How a nanobody reads the strand edge and helix of a small sulfur carrier protein

An arginine sits at the end of a strand rich in glutamate, and it gives this site its character: one positive charge beside a row of negative ones. The target is the sulfur carrier subunit of molybdopterin synthase from an archaeon of the TACK group, a small protein that carries the sulfur used in building the molybdenum cofactor. The binder is a nanobody. Structures and outcomes alike are computed from models of the two proteins together, not measured, so whether any of these designs really binds is unknown.

Target sequence: MMKIKVKFFALIRELAGTKEIEIECREGMKISDLLRELTNTLPDKFREYVFEGSEVSKSLIILVNGKGISEMKGLETELKDSDEIALLPPVSGG

Starting nanobody sequence: DVQLVESGGGLVQPGGSLRLSCAASESLTDSTPMAWYRQGPGEQRELVAVIINPDMRIYADSVKGRFTISRDNAKNMVYLLMSNLRPEDTAVYYCNRGWNPPWGQGTQVTVSS

Folding the sequences together gives this model.
Amino acid sequence: MMKIKVKFFALIRELAGTKEIEIECREGMKISDLLRELTNTLPDKFREYVFEGSEVSKSLIILVNGKGISEMKGLETELKDSDEIALLPPVSGG
Amino acid sequence: DVQLVESGGGLVQPGGSLRLSCAASESLTDSTPMAWYRQGPGEQRELVAVIINPDMRIYADSVKGRFTISRDNAKNMVYLLMSNLRPEDTAVYYCNRGWNPPWGQGTQVTVSS
């Protein structure tokens, strides 16, 4: 079993109703798996923000240990023990 | 029409332990996510722990390392083993498949010296 930390920032923290969770899971979990399970267990407002219909919202920023998943394998990025996942809203360029 | 009944709450001193039980009226499987939530006095309901399947569990940061969620599908039961309890854990605890209604009556846990 591996342990993953997920941190929620700004608006997403409010929608999730918590700032941080720990996940115990088998190796091989992907970002897509993580998001699906979170939307099943967190408030509906969180799901409505994370997904636009059946697809992950393009507004959602997902970091793995500070690195954006677009620089990795996107939603197919495989998580490793002790990874820290951050979910953030887009940075507003004021 | 799944009915979920929480039990096992009570008064306990800080540092103590309790095991909460959730009895389901219908069969549970390893693919049926089950969760514990809690609501403290004057607070919003918050996630405590989730068991997604045998290989995946989720814990709120405030309870990680102290609480363990488990299930026994043969008995249609979900459990929350709480250890090293703190006054901040005082709340009504609810079992549910997810965040959506309906909610059961819950079971009161009070941690006080």
């Amino acid at each position: 079993m591996m342990k993953i930390k997920v941190k929620f920032f700004a608006l997403i923290r409010e929608l999730a109703g918590t700032k941080e969770i720990e996940i115990e899971c088998r190796e091989g979990m992907k970002i897509s798996d993580l998001l699906r399970e979170l939307t099943n267990t967190l408030p509906d407002k969180f799901r409505e923000y994370v997904f636009e219909g059946s697809e992950v919202s393009k507004s959602l920023i997902i970091l793995v240990n500070g690195k954006g998943i677009s620089e990795m394998k996107g939603l197919e990025t495989e998580l490793k023990d002790s990874d820290e996942i951050a979910l953030l809203p887009p940075v507003s360029g004021g | 029409d799944v009915q979920l009944v929480e039990s096992g709450g009570g008064l306990v001193q800080p540092g103590g332990s309790l095991r909460l039980s959730c009895a389901a009226s219908e069969s549970l499987t390893d693919s049926t996510p089950m969760a514990w939530y809690r609501q403290g006095p004057g607070e919003q309901r918050e996630l405590v722990a989730v068991i997604i399947n045998p290989d995946m569990r989720i814990y709120a940061d405030s309870v990680k390392g102290r609480f363990t969620i488990s299930r026994d599908n043969a008995k249609n039961m979900v459990y929350l083993l709480m250890s090293n309890l703190r006054p901040e854990d005082t709340a009504v605890y609810y079992c549910n498949r997810g965040w959506n209604p309906p909610w059961g009556q819950g079971t009161q846990v009070t941690v006080s010296s």

Residues are numbered sequentially along each chain. The target's strand, from Glu20 to Cys25, leads into Arg26. Beside it lies a helix presenting Glu37, Asn40, Thr41 and Asp44, with Leu42 and Pro43 close by. The binder's second loop (CDR2) runs along the strand: the backbones of its Asp55, Arg57 and Tyr59, and of the neighbouring framework residue Asp61, hydrogen-bond to the backbones of the target's Arg26, Glu24, Glu22 and Glu20. Between them, Met56 and Ile58 press onto Ile21, Ile23 and their neighbours. Val50 and Ile52 face the helix, and Trp99 in the third loop (CDR3) rests on Pro43. Each variant below is compared with the working design, the best so far, and replaces it only if its predicted affinity is higher.

The first change is D55W, in CDR2 opposite the target's Arg26. For this variant, predicted affinity for the target relative to the working design stays level, and the working design is kept. Asp55 makes a salt bridge and a backbone hydrogen bond to Arg26; Trp55 keeps only the packing. A broad aromatic surface against arginine may offset the lost charge pairing, perhaps helped by a new hydrogen bond from the binder's Asn100 to the target's Asp44.

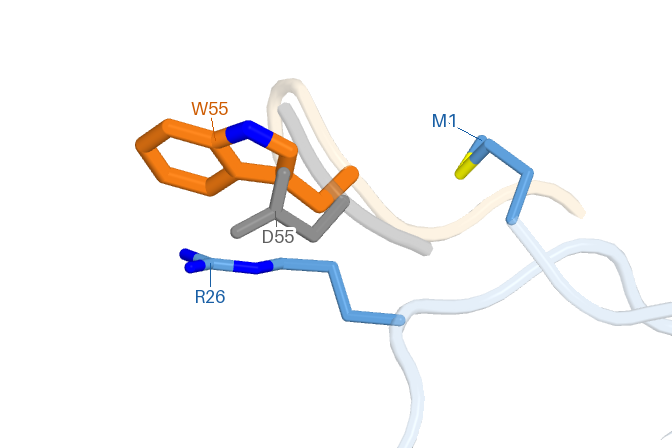
D55W beside the target's Met1 and Arg26, with the old side chain gray, the new one orange and the target's residues blue. Throughout, dashed lines are the polar contacts of just the one model drawn; the discussion ignores those that don't recur across predictions.

The next variant combines N53S and Y59F in CDR2 with W99Y in CDR3. Compared with the working design, the three together are predicted to enhance affinity for the target, and they become the new working design. Position 53 has no steady contact before or after. Phe59 keeps the backbone hydrogen bond to Glu22 and the packing on Glu24. Tyr99 touches Leu42 as well as Pro43, and the binder's Lys64 gains a salt bridge to Glu22. The smaller aromatic ring may fit the helix end better, but the three changes are not separated, so none can claim the gain.

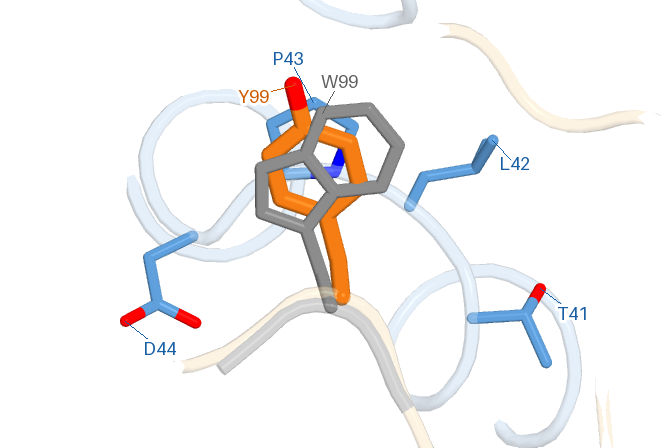
W99Y near the target's Thr41, Leu42, Pro43 and Asp44.

D55I returns to the position facing Arg26. This variant's engagement with the target likely fades. Ile55 still packs on Arg26, but the salt bridge and backbone hydrogen bond are gone. Isoleucine has neither aspartate's charge nor tryptophan's aromatic face, which probably leaves the arginine poorly answered.

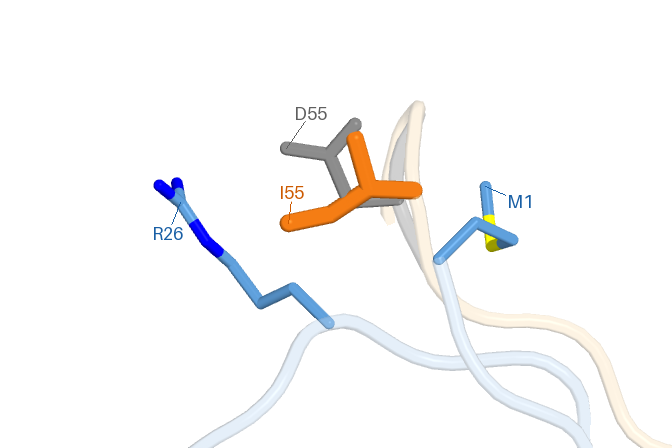
D55I beside the target's Met1 and Arg26.

I58L swaps one greasy side chain for another of equal size in the middle of CDR2. For this variant, predicted affinity relative to the working design falls sharply. Leu58 rests on the target's Ile21 and Ile23 just as Ile58 does, while Lys64 loses its salt bridge to Glu22. The different branching may disturb the fit, but the contacts do not explain so large a drop.

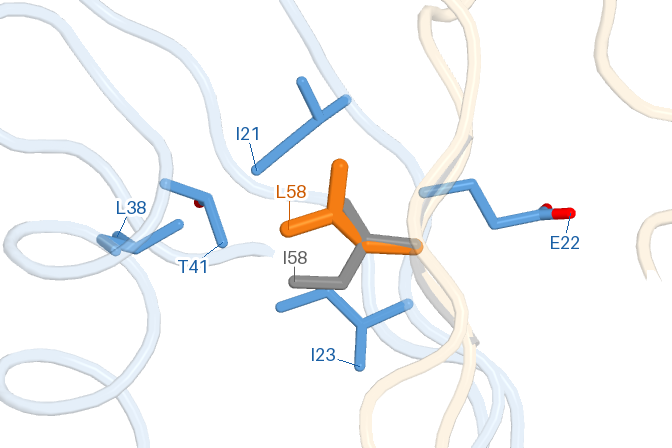
I58L over the target's Ile21 and Ile23, with Glu22, Leu38 and Thr41 nearby.

R57K, F59M and Y99P are made together. Compared with the working design, they are predicted to reduce affinity for the target by a wide margin, and the model no longer places the binder with confidence. Before the change, Arg57 and Phe59 bond through their backbones to Glu24 and Glu22, and Tyr99 packs on Leu42 and Pro43. Proline gives up the aromatic ring, a plausible cost, though the trio cannot be untangled.

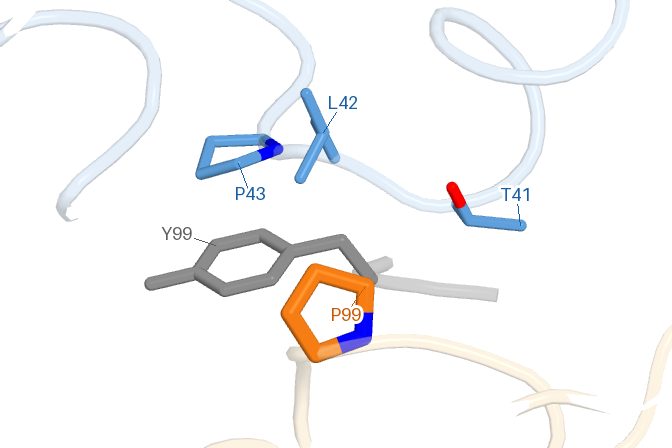
Y99P near the target's Thr41, Leu42 and Pro43.

V50I adds a single carbon at the start of CDR2. This variant's engagement with the target likely fades badly, and its modelled placement becomes uncertain. Val50 packs on the helix residue Thr41. As this is the only change, the extra bulk is the likely culprit, suggesting there is little room to spare here.

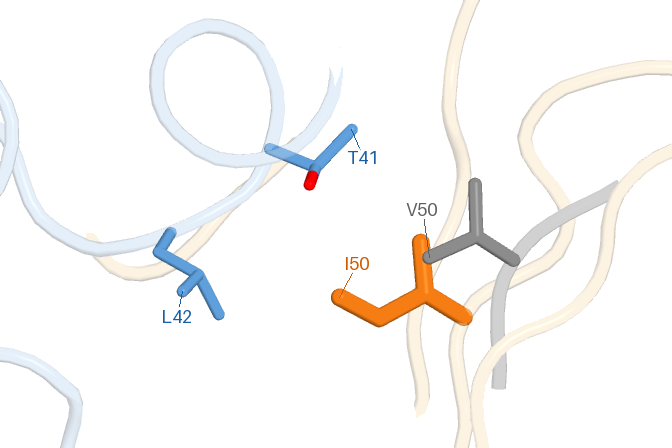
V50I facing the target's Thr41 and Leu42.

D55T, I58V and F59L alter three CDR2 positions at once. For this variant, predicted affinity relative to the working design falls far, with no dependable placement. The contacts at stake are the Asp55 salt bridge to Arg26, the Ile58 packing on Ile21 and Ile23, and the Phe59 packing on Glu24. Threonine has no charge to pair with Arg26, which may contribute, but the shares are unknown.

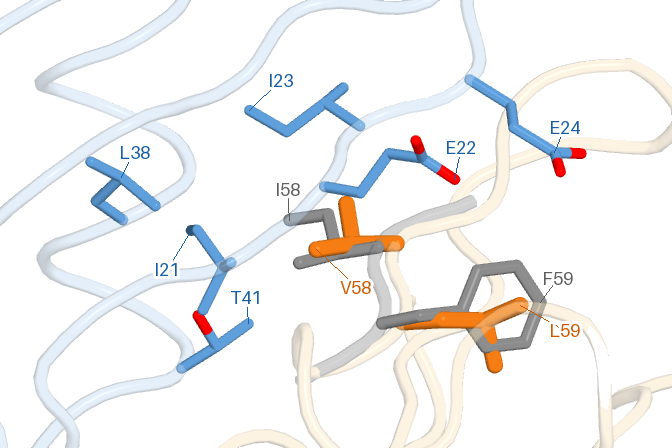
I58V and F59L, laid onto the earlier design's pose, near the target's Ile21, Glu22, Ile23 and Glu24.

I58W puts a large aromatic ring where isoleucine rests on the strand. Compared with the working design, it is predicted to reduce affinity for the target greatly, and the modelled pose is unreliable. Ile58 nestles against Ile21 and Ile23; tryptophan is probably too big for that space.

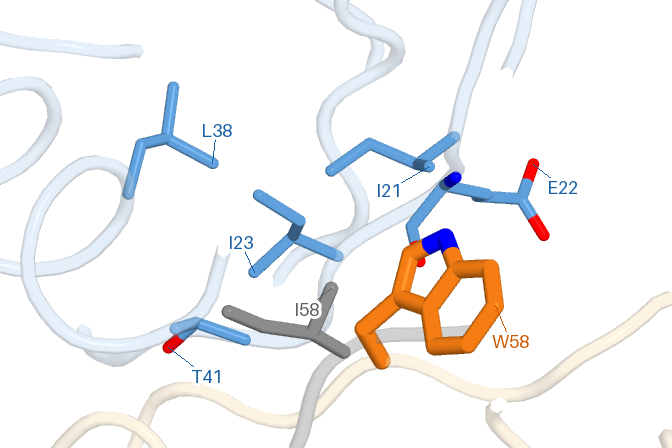
I58W over the target's Ile21 and Ile23, with Glu22, Leu38 and Thr41 nearby.

I52L and D55L in CDR2 are joined by G98K in CDR3. This variant's engagement with the target likely weakens severely. Leu52 still packs on Glu37, and Leu55 touches Met1 as well as Arg26, but the salt bridges from position 55 to Arg26 and from Lys64 to Glu22 both vanish. Position 98 makes only slight contact with Asn40 either way. Lost charge pairing is a reasonable suspect, not a proven one.

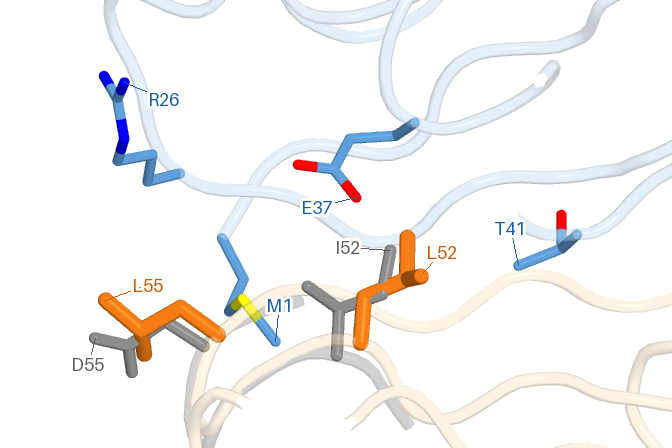
I52L and D55L near the target's Met1, Arg26, Glu37 and Thr41.

D55R and I58L are combined with N100T in CDR3. For this variant, predicted affinity relative to the working design falls far, and the pose is not trustworthy. Asp55 pairs with Arg26, whereas an arginine there would set like charges against each other. I58L is costly by itself, so the drop cannot be laid on the other two. Asn100 only grazes Asp44 beforehand.

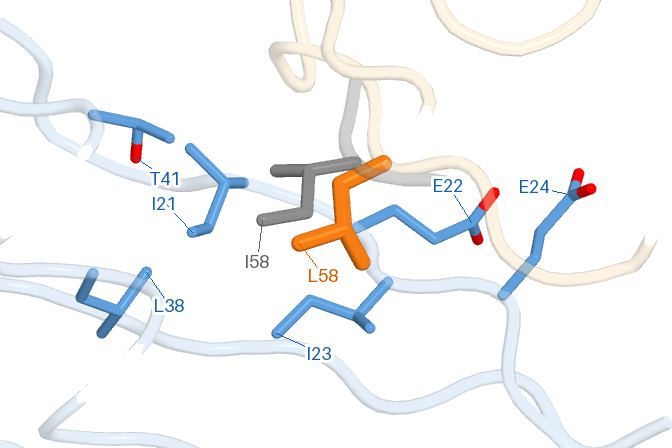
I58L, laid onto the earlier design's pose, near the target's Ile21, Glu22, Ile23 and Glu24.

R57Y, I58A and N100L come next as a set. Compared with the working design, they are predicted to reduce affinity for the target heavily, again without a settled placement. Alanine is much smaller than isoleucine and would leave Ile21 and Ile23 less well covered, a likely but unisolated part of the loss.

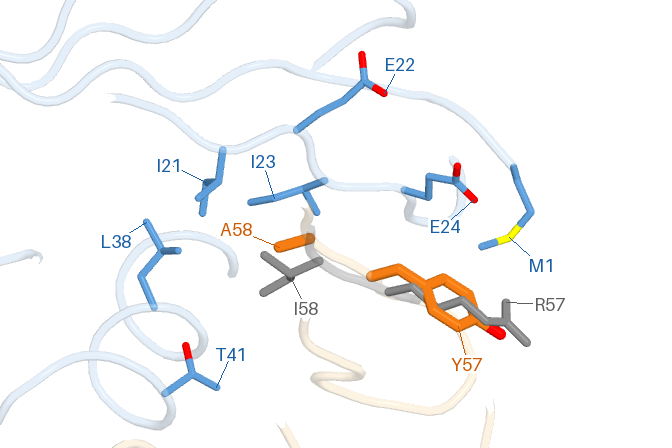
R57Y and I58A near the target's Ile21, Glu22, Ile23 and Glu24.

D55R appears again, now with F59K and N100Y. This variant's engagement with the target likely collapses, and the model finds no clear pose. Repulsion between Arg55 and the target's Arg26 is again a sensible suspicion, but the other two changes leave it untested.

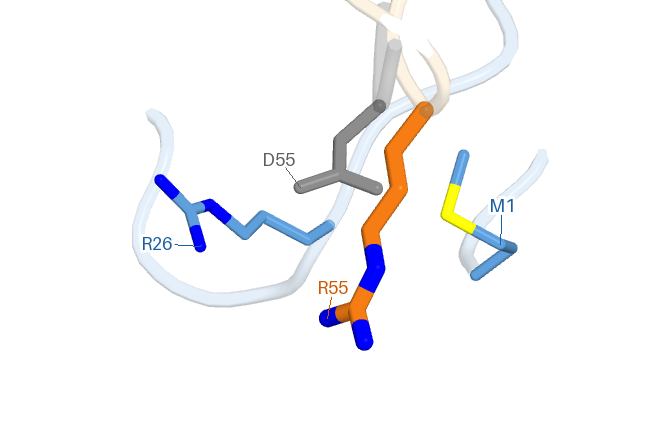
D55R, laid onto the earlier design's pose, beside the target's Met1 and Arg26.

R57K, I58M and Y99L change both loops. For this variant, predicted affinity relative to the working design falls steeply, with the placement in doubt. Methionine is greasy like isoleucine but longer and more flexible, and leucine lacks the ring that Tyr99 lays on Leu42 and Pro43. Either could matter; the set does not say which.

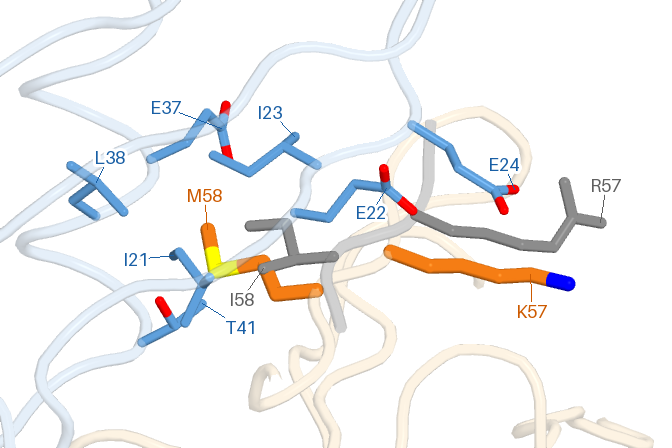
R57K and I58M near the target's Ile21, Ile23, Glu24 and Glu37.

R57K is also tried with Y99I and N100Y. Compared with the working design, the three are predicted to reduce affinity for the target by a large margin, and the pose is uncertain. Position 99 once more loses its aromatic ring, which may hurt, though its neighbours change too.

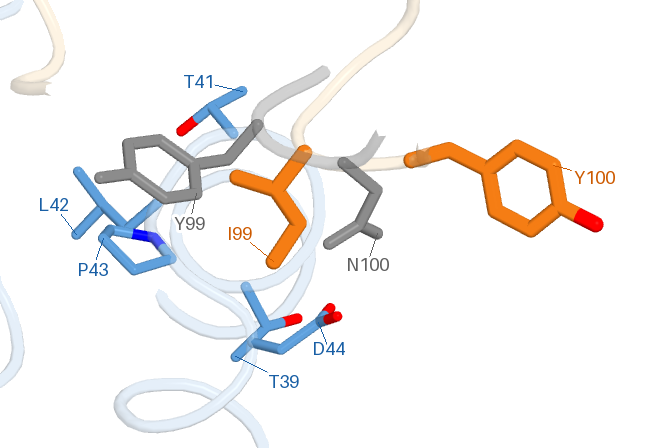
Y99I and N100Y near the target's Leu42, Pro43 and Asp44.

F59Y restores the starting residue, alongside G98D and Y99F. This variant's engagement with the target likely drops away sharply, without a confident pose. Phe99 keeps a ring but loses tyrosine's hydroxyl, and Asp98 brings negative charge towards a helix that already carries Glu37 and Asp44. That repulsion may contribute, but no single change can be blamed.

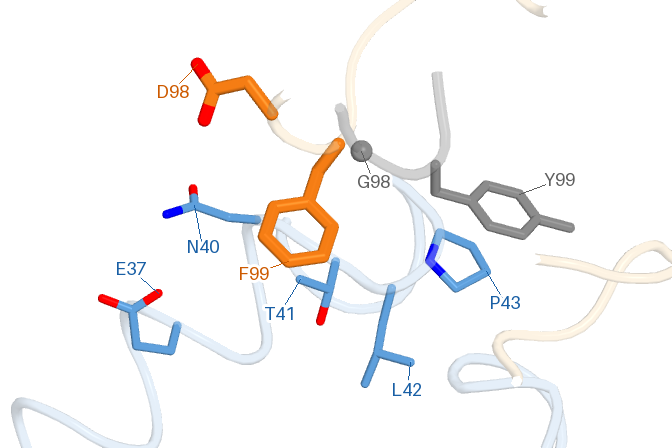
G98D and Y99F, laid onto the earlier design's pose, near the target's Glu37, Asn40, Leu42 and Pro43.

I52L is now made alone. For this variant, predicted affinity relative to the working design falls, though less drastically than in the set that included it. Leu52 packs on Glu37 as Ile52 does, and Lys64 shifts its salt bridge from Glu22 to Glu20. The contacts give no clear reason; a subtle difference in shape is possible.

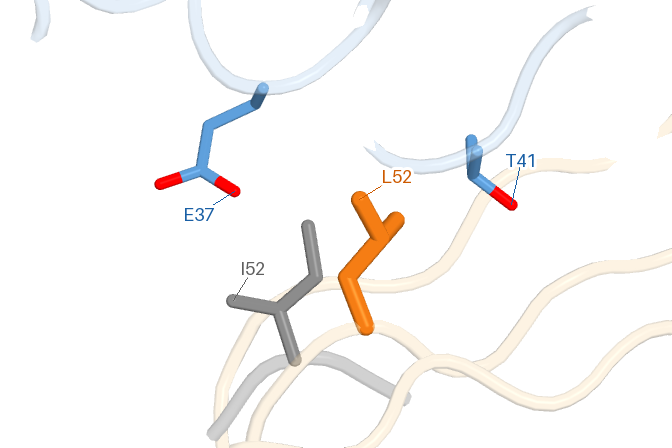
I52L beside the target's Glu37 and Thr41.

P33R changes the first loop (CDR1). Compared with the working design, it is predicted to enhance affinity for the target greatly, and it becomes the new working design. Pro33 has no steady contact with the target; Arg33 packs on the helix residue Asn40. A long, polar, positively charged side chain plausibly suits this polar, partly acidic helix, although one added contact hardly accounts for the whole gain.

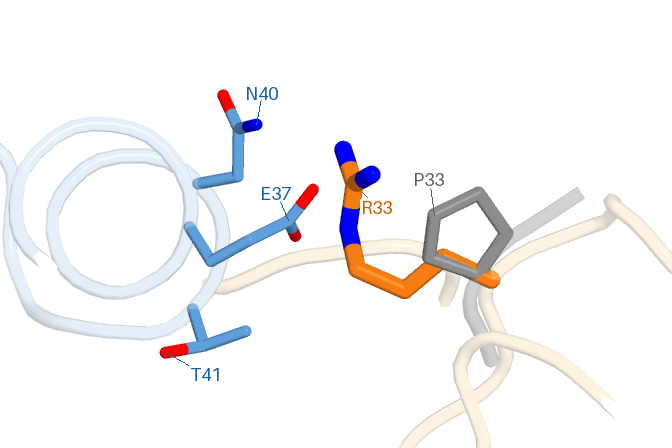
P33R near the target's Glu37, Asn40 and Thr41.

The best design overall is therefore the starting nanobody with N53S, Y59F, W99Y and P33R, with a predicted affinity far above the start.

Final nanobody sequence: DVQLVESGGGLVQPGGSLRLSCAASESLTDSTRMAWYRQGPGEQRELVAVIISPDMRIFADSVKGRFTISRDNAKNMVYLLMSNLRPEDTAVYYCNRGYNPPWGQGTQVTVSS

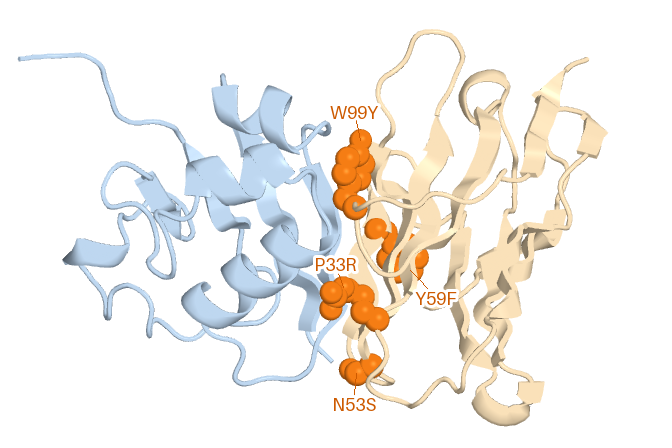
The whole final complex, target pale blue and binder pale orange, with the side chains that differ from the start shown as orange spheres.

What this target wants, as far as the predictions show, is a CDR2 that lies along its strand and stays nearly unaltered. At position 58 they favor isoleucine: leucine and tryptophan each fail alone, and valine, alanine and methionine fail in company. Position 50 favors valine over the bulkier isoleucine, and position 52 isoleucine over leucine. Opposite Arg26, position 55 favors aspartate; tryptophan matched it in the starting design, isoleucine did not, and threonine, leucine and arginine appear only in losing sets. Positions 57 and 59 hold the strand through their backbones, and their side chains were never tested alone, so caution is wiser than a rule. Against Leu42 and Pro43, tyrosine at position 99 belongs to the best design, while proline, leucine, isoleucine and phenylalanine all sit in losing combinations. The clearest opening lies facing the helix at position 33, where a long, positively charged arginine is favored over proline. The things to avoid are added bulk at positions 50 and 58, an uncharged aliphatic side chain facing Arg26, and several simultaneous changes to loops that already fit.